# Side-chain replacements in a minibinder against a bacterial ASCH domain protein

The target is a bacterial ASCH domain-containing protein. Its binding site combines strands with loops that carry arginine, proline and glutamine side chains.

Target sequence: MPCNILLISIKPEYANKIFEEQTKQVELRRVRTRVKTGDIVIVYASSPKKTFLGFFEVNFVVEKKASKNGLKEFWEQVKDHAGIKRKDFYKYYEGASVAVGIFFINAKKFENPIELHRLKEKISYLRPPQSYRYLNETEYKTIMLLGGENSYIMANKQTTNINY

Starting 64-residue minibinder: MIRLTREQREEYREQLRDFMLKNGYSEAEFREAFRKATDEDLYEFASSGGDAEEALKLIKRILR

Here is the predicted structure of the unmutated complex.
Amino acid sequence: MPCNILLISIKPEYANKIFEEQTKQVELRRVRTRVKTGDIVIVYASSPKKTFLGFFEVNFVVEKKASKNGLKEFWEQVKDHAGIKRKDFYKYYEGASVAVGIFFINAKKFENPIELHRLKEKISYLRPPQSYRYLNETEYKTIMLLGGENSYIMANKQTTNINY
Amino acid sequence: MIRLTREQREEYREQLRDFMLKNGYSEAEFREAFRKATDEDLYEFASSGGDAEEALKLIKRILR
Repeated sequence: MPCNILLISIKPEYANKIFEEQTKQVELRRVRTRVKTGDIVIVYASSPKKTFLGFFEVNFVVEKKASKNGLKEFWEQVKDHAGIKRKDFYKYYEGASVAVGIFFINAKKFENPIELHRLKEKISYLRPPQSYRYLNETEYKTIMLLGGENSYIMANKQTTNINY
Repeated sequence: MIRLTREQREEYREQLRDFMLKNGYSEAEFREAFRKATDEDLYEFASSGGDAEEALKLIKRILR
């Protein structure tokens, strides 16, 4: 089955909950997404960290209307998995029309986390996403190689749907 | 030359809208920016996450 390869920006404190504390298994967004089961998502920990930390596999996506009742239901679904305090959850969704949860599995920290400036030495045009974006083949292969995940690249390349 | 799939274009549209509304733009200004934006503009926006000022400069250029 082909899958997409994405790059997502996550604040360092939440990225640590994915890879170090291992207490976060859902990433929260407030815009609709087309990411789907089996997609591979590389995590960039944003400023001040500015480091590609690892990756995860999308398990499933939940979308709720960001109404009072919709957010209450969504909070109950994600509260034990999102690594976010209730107050911060509701603040994050102020003004939003939708609430999205990207549940993931198989999170793996790179053996060699990659600082942004080092990666730009190899791919000068590479820029981290505003929220998330799709990676081209060169970006994906380079990040995974530098991160120490060469064998994982080989397995996923045979089944991935990468940029044209 | 950057060509987005329909799915990618729709996702970046939603990201652009959310960003613009949070930064004081109106819904109408968002619609105008999206109408004028090329696939390359949307890709550049989606790839601007290291710098909110960069995204704002891009939006201003599109709306000009």

The binder's first helix lies against target Arg30, Val31, Arg34 and Ser131 to Tyr134. The end of its third helix and the following loop meet target Arg127 to Gln130. All structures and binding outcomes described here are computer predictions, not measurements.

## Gly49Asn

Following Gly49Asn, the complex is predicted to be less stable than with the starting design. This binder loop residue keeps its backbone hydrogen bond to target Pro128, and the new side chain rests against Arg127 and Pro128. The added contact brings no net benefit, perhaps because glycine adopts the loop's shape more easily.

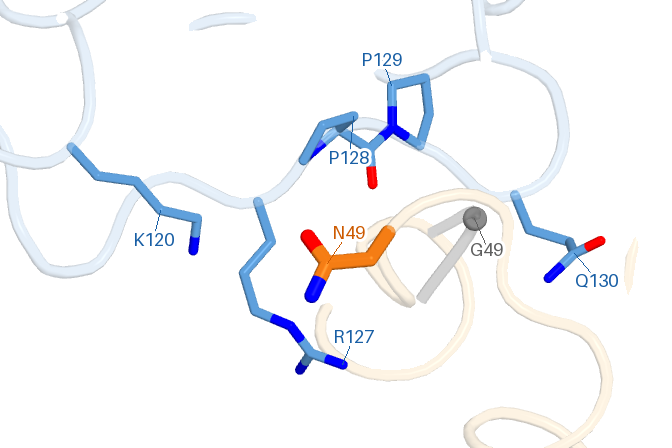
Gly49Asn, with the old residue in gray, the new in orange and target residues, including Arg127 and Pro128, in blue. Only one of the repeated predictions is pictured each time, with dashes for its possible hydrogen bonds; some don't hold up in repeat predictions, and the text doesn't count them.

## Ala46Glu

With Ala46Glu, the modelled association seems to deteriorate sharply. Ala46, in the binder's third helix, forms a backbone hydrogen bond with target Gln130. The mutant cannot be placed reliably, which suggests that this close approach leaves little room for a long, charged side chain.

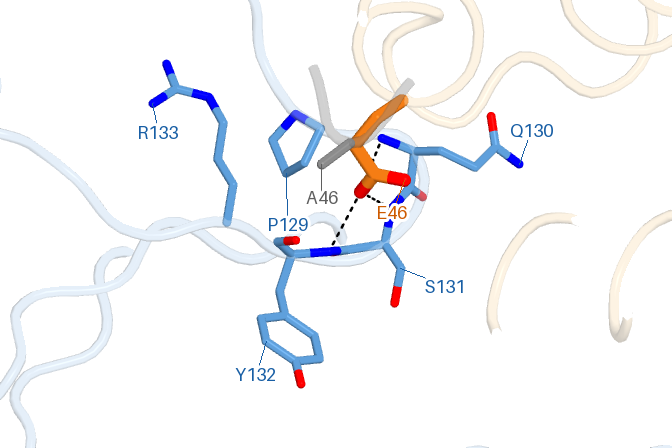
Ala46Glu beside target Pro129 to Arg133.

## Glu14Met, Gln15Tyr and Ser47Lys

Following Glu14Met, Gln15Tyr and Ser47Lys, the binder is expected to bind far less tightly. Originally, binder Glu14 touches target Val31, while Gln15 and Ser47 hydrogen-bond to the target's Tyr132 backbone and Arg133, respectively. No dependable arrangement emerges for the mutant. Lysine near target arginines may be repelled, but no single replacement can be blamed.

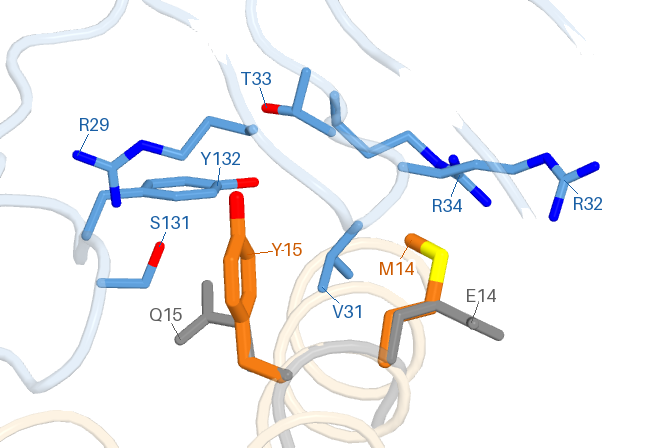
Gln15Tyr and Glu14Met near target Val31, Ser131 and Tyr132.

## Ser47Gln

The Ser47Gln mutant underperforms the starting design in predicted binding. At the end of the third helix, glutamine lies against target Arg127 and Arg133 but lacks serine's hydrogen bond to Arg133. Although binder Glu11 and Glu44 gain salt bridges, the short hydroxyl side chain appears to fit better.

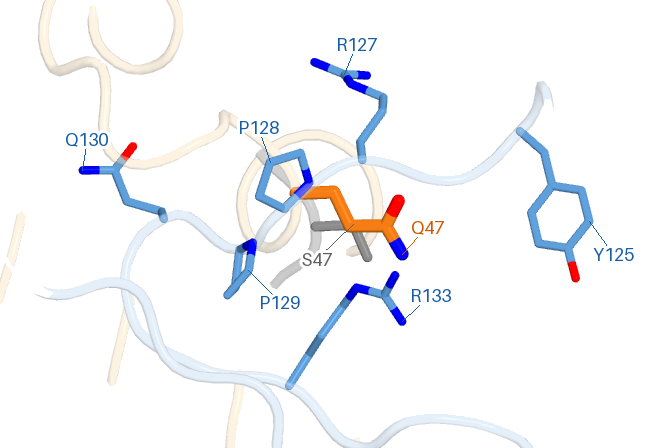
Ser47Gln with target Arg127 and Arg133.

## Ser48Tyr and Gly49Leu

Following Ser48Tyr and Gly49Leu, the computed complex is much less stable. The original loop residues hydrogen-bond to target Gln130 and Pro128, respectively, whereas the mutant's placement is uncertain. Bulky side chains may crowd or reshape this loop.

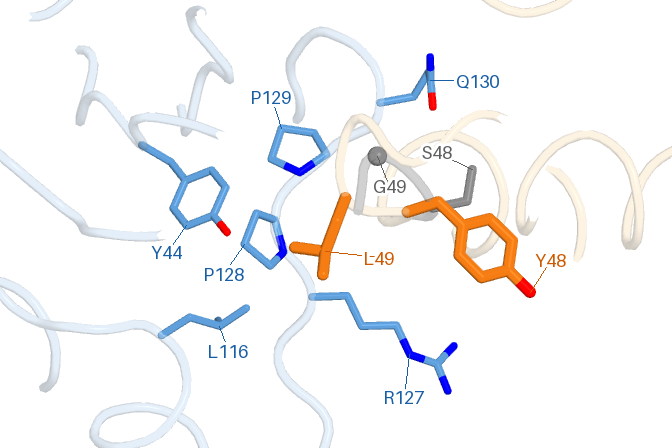
Gly49Leu and Ser48Tyr near target Tyr44, Leu116 and Arg127 to Gln130.

## Gln8Glu and Lys22Gln

With Gln8Glu and Lys22Gln, both in the first helix, the predicted association seems to improve, and this becomes the best design so far. Binder Gln22 still touches target Arg30 but no longer puts a positive charge beside it. Binder Glu8 gives up contacts with target Tyr134 and Asn163 and only grazes Arg34. Binder Glu11 loses hydrogen bonds to target Thr33 and Tyr132, yet it and Glu14 gain salt bridges to Arg34 and Arg32, respectively. A more negative helix plausibly suits this basic patch, though neither replacement is tested alone.

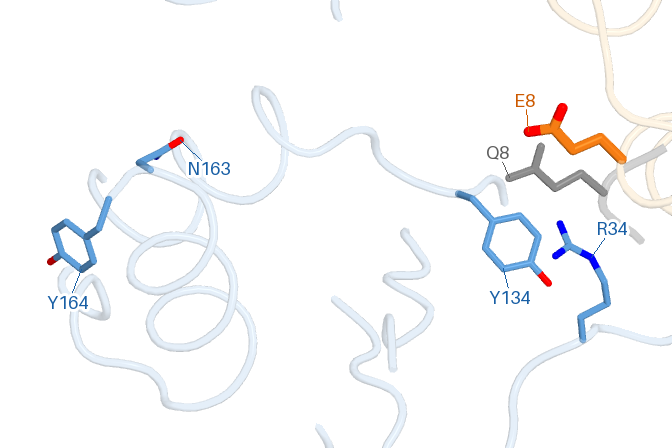
Gln8Glu with target Arg34, Tyr134 and Asn163.

## Gly49Asn and Ala52Thr

Following Gly49Asn and Ala52Thr, the binder is predicted to bind far less tightly than the best design so far. Binder Asn49 retains the backbone bond to target Pro128, while Thr52, in the fourth helix, loses alanine's faint contact with Gln130. The binder shifts, and its Glu14 parts from target Arg32. Both replacements may disturb the loop.

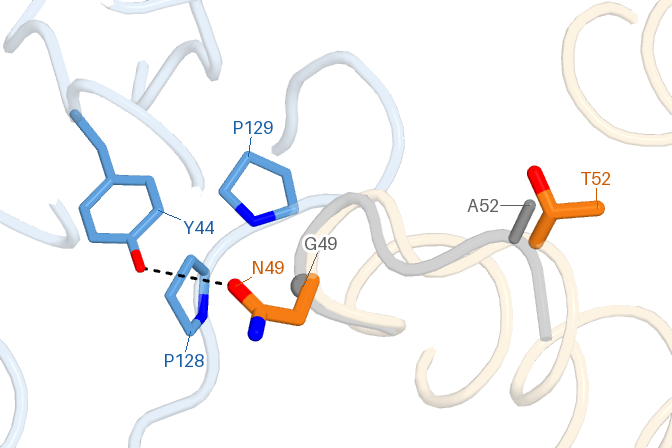
Gly49Asn and Ala52Thr near target Tyr44, Pro128 and Pro129.

## Ser48Thr

Assessed alone, Ser48Thr underperforms the best design so far in modelled binding. Threonine preserves the loop's hydrogen bond to target Gln130, and binder Gly49 gains a backbone bond to Pro129. The cost may lie in the first helix, which loses contacts with target Arg32, Arg34 and Tyr134.

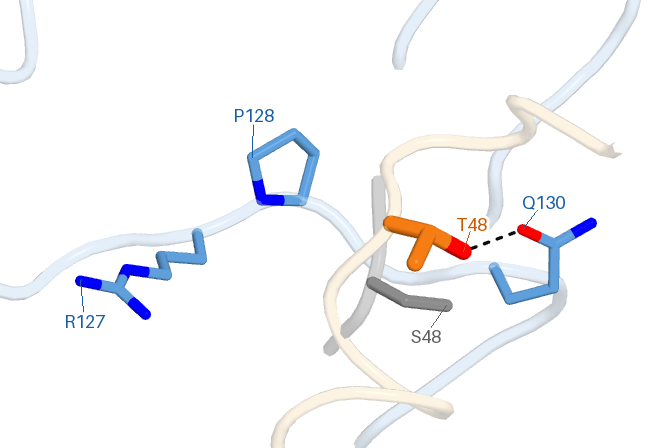
Ser48Thr beside target Arg127, Pro128 and Gln130.

## Ser48Glu

Following Ser48Glu, the predicted complex is far less stable. The hydrogen bond to target Gln130 disappears, and glutamate only brushes the target. The binder moves, breaking the salt bridge from its Glu11 to target Arg34. A carboxylate apparently cannot stand in for the hydroxyl that serine and threonine share.

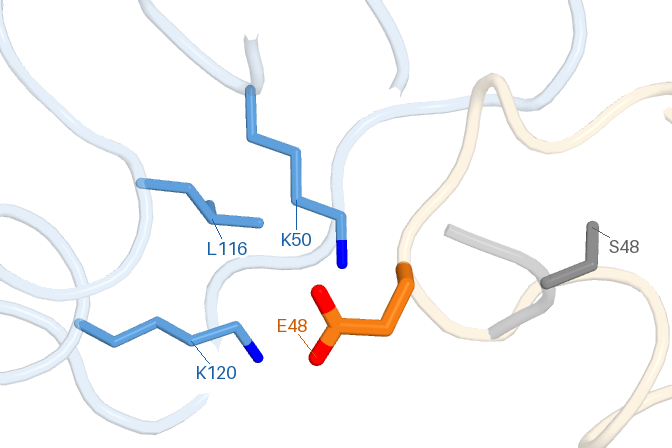
Ser48Glu near target Lys50, Leu116 and Lys120, with the old binder laid onto the new pose.

## Tyr43Arg and Glu44Arg

With Tyr43Arg and Glu44Arg, the computed association seems to weaken. The original third-helix residues lightly touch target Arg133 and Arg127, respectively, and neither new arginine makes a lasting contact. Repulsion between like charges is a plausible cause.

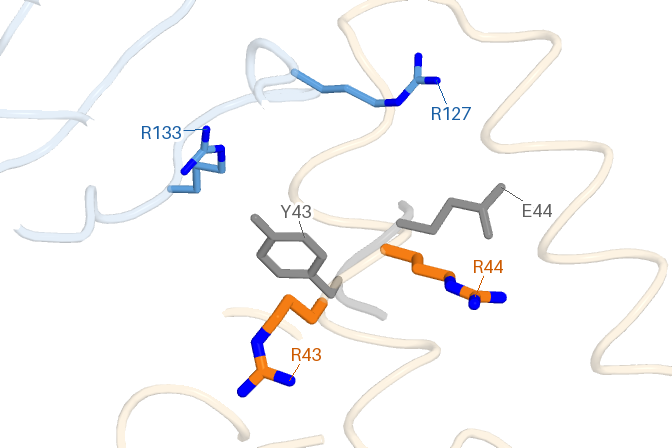
Tyr43Arg and Glu44Arg with target Arg127 and Arg133.

## Glu14Ala, Phe45Trp and Ser48Thr

Following Glu14Ala, Phe45Trp and Ser48Thr, the binder is expected to bind more tightly, and all three are carried forward. Binder Ala14 gives up the salt bridge to target Arg32. Like their predecessors, Trp45 lies against target Gln130 and Thr48 hydrogen-bonds to it. New hydrogen bonds join binder Ser47, Gly49 and Gly50 to target Arg133, Pro129 and Gln130, respectively, suggesting a better-seated loop. Since Ser48Thr alone is unfavorable, the gain presumably depends on one or both companions.

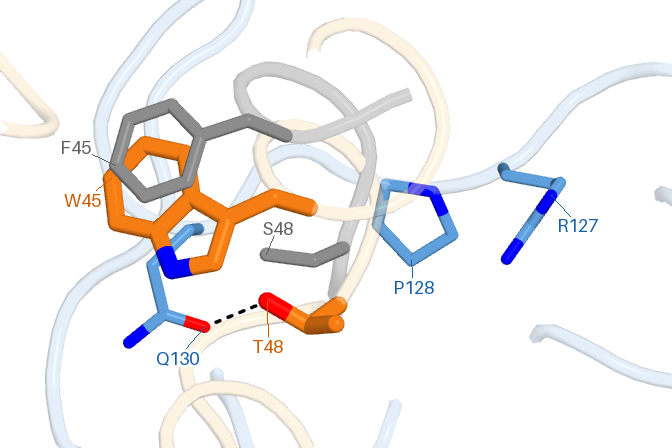
Ser48Thr and Phe45Trp with target Arg127, Pro128 and Gln130.

## Gln15His, Asp18Lys and Ser47Ile

The mutant carrying Gln15His, Asp18Lys and Ser47Ile falls far below the best design so far in predicted binding, and its position on the target is unresolved. Beforehand, binder Gln15 bonds to the backbone of target Tyr132, Asp18 pairs with Arg30, and Ser47 bonds to Arg133. Charge reversal beside Arg30, loss of the hydroxyl and histidine's different geometry could each contribute.

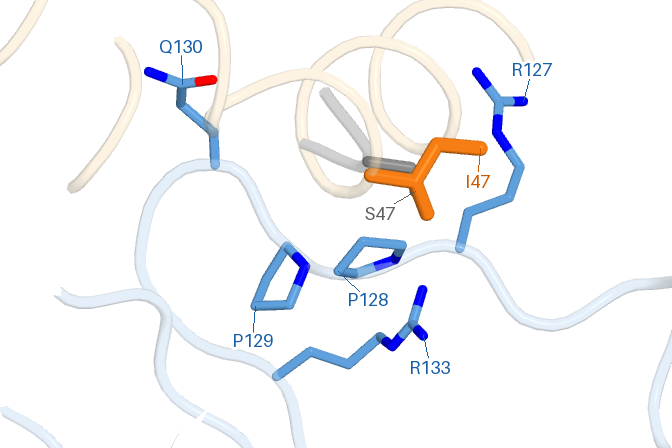
Ser47Ile near target Arg127 and Arg133, with the mutant laid onto the earlier design's pose.

## Gly50Arg

Following Gly50Arg, the modelled complex is less stable. This loop position keeps its backbone bond to target Pro129 but loses that to Gln130, and binder Ser47 loses its bond to Arg133. Arginine reaches target Ser9, Ile10, Lys11 and Ser46, but the lost bonds and the like charge of Lys11 probably outweigh this packing.

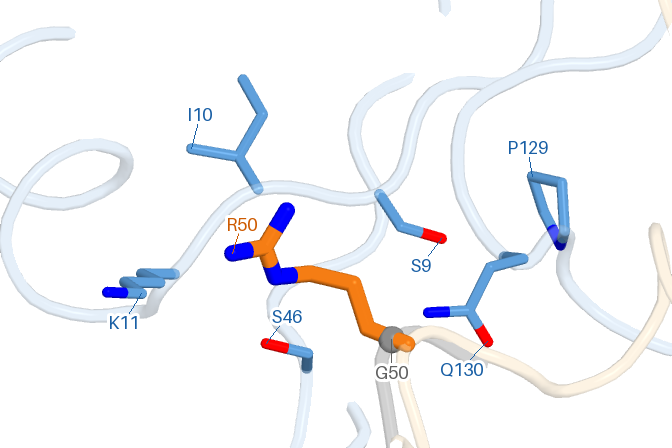
Gly50Arg with target Ser9, Ile10, Lys11 and Ser46.

## Glu11Asp

With Glu11Asp, the predicted association seems to strengthen, and the replacement is kept. The shorter acid in the first helix retains the salt bridge to target Arg34 and the contact with Tyr132, but no longer touches or bonds to Tyr134. The contacts do not explain the gain.

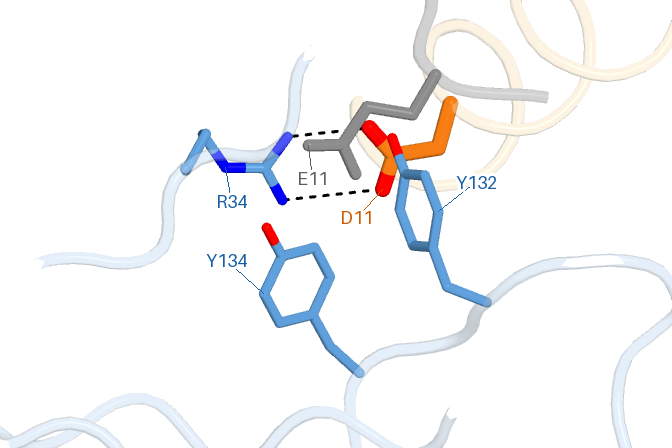
Glu11Asp with target Arg34, Tyr132 and Tyr134.

## Glu29Ala

Following Glu29Ala, the binder is expected to bind about as tightly as the best design so far, and the replacement is not kept. Neither side chain at this second-helix position consistently meets the target, which probably accounts for the neutral result.

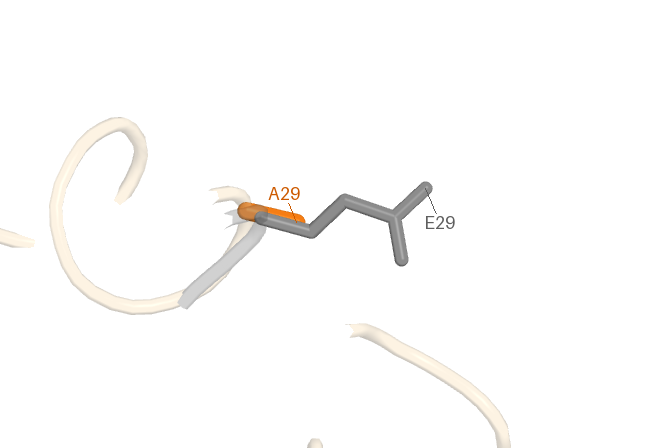
Glu29Ala, with no target residue close enough to be drawn.

## Ala46Leu

The Ala46Leu mutant greatly underperforms the best design so far in computed binding. Alanine's backbone bonds to target Gln130, whereas leucine yields no trustworthy bound structure. Because hydrophobic leucine and charged glutamate both fare poorly here, size is the likelier problem.

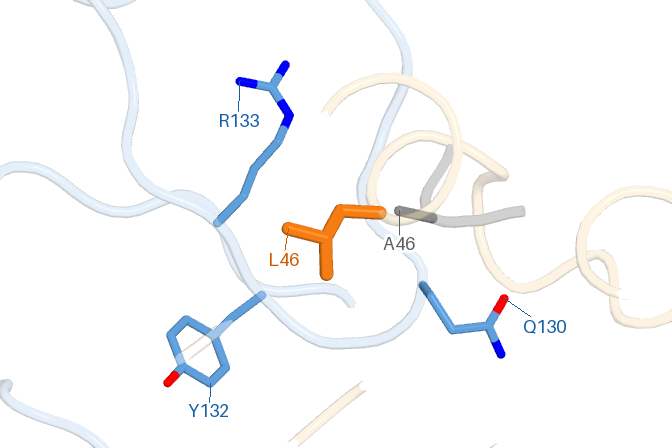
Ala46Leu beside target Gln130, Tyr132 and Arg133.

## Gln8Glu, Glu11Asp, Glu14Ala, Lys22Gln, Phe45Trp and Ser48Thr combined

The best design overall carries these six replacements. Its predicted binding is far better than that of the starting design, and its interface is modelled with confidence.

Final sequence: MIRLTREEREDYRAQLRDFMLQNGYSEAEFREAFRKATDEDLYEWASTGGDAEEALKLIKRILR

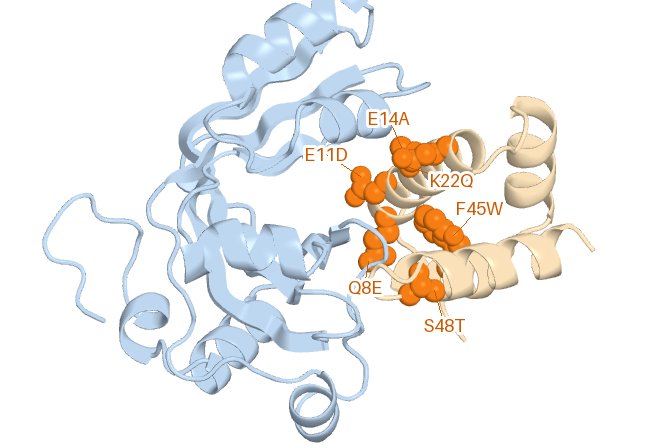
The final complex, with the target in pale blue, the binder in pale orange and the replaced side chains as orange spheres.

## What the target wants from a binder

Along the binder's first helix, the predictions favor acidic or neutral side chains facing the target's arginines: Asp11 at Arg34, and Asp18 and Gln22 at Arg30. Binder Gln15 supplies an amide to the backbone of target Tyr132, and Tyr12 hydrogen-bonds to target Arg133.

In the binder's third helix and adjoining loop, they favor a close backbone fit against target Pro128 to Gln130. This means a small Ala46, a hydroxyl on Ser47 for target Arg133, and glycines at 49 and 50. An aromatic residue at 45 and a short hydroxyl side chain at 48 engage target Gln130, although Trp45 and Thr48 are supported only together with Ala14. Binder Glu44 pairs with target Arg127.

The predictions disfavor bulk at binder positions 46, 47, 49 and 50, glutamate at 48, and positive charge near the target's basic residues, although the evidence on charge comes mostly from combined replacements.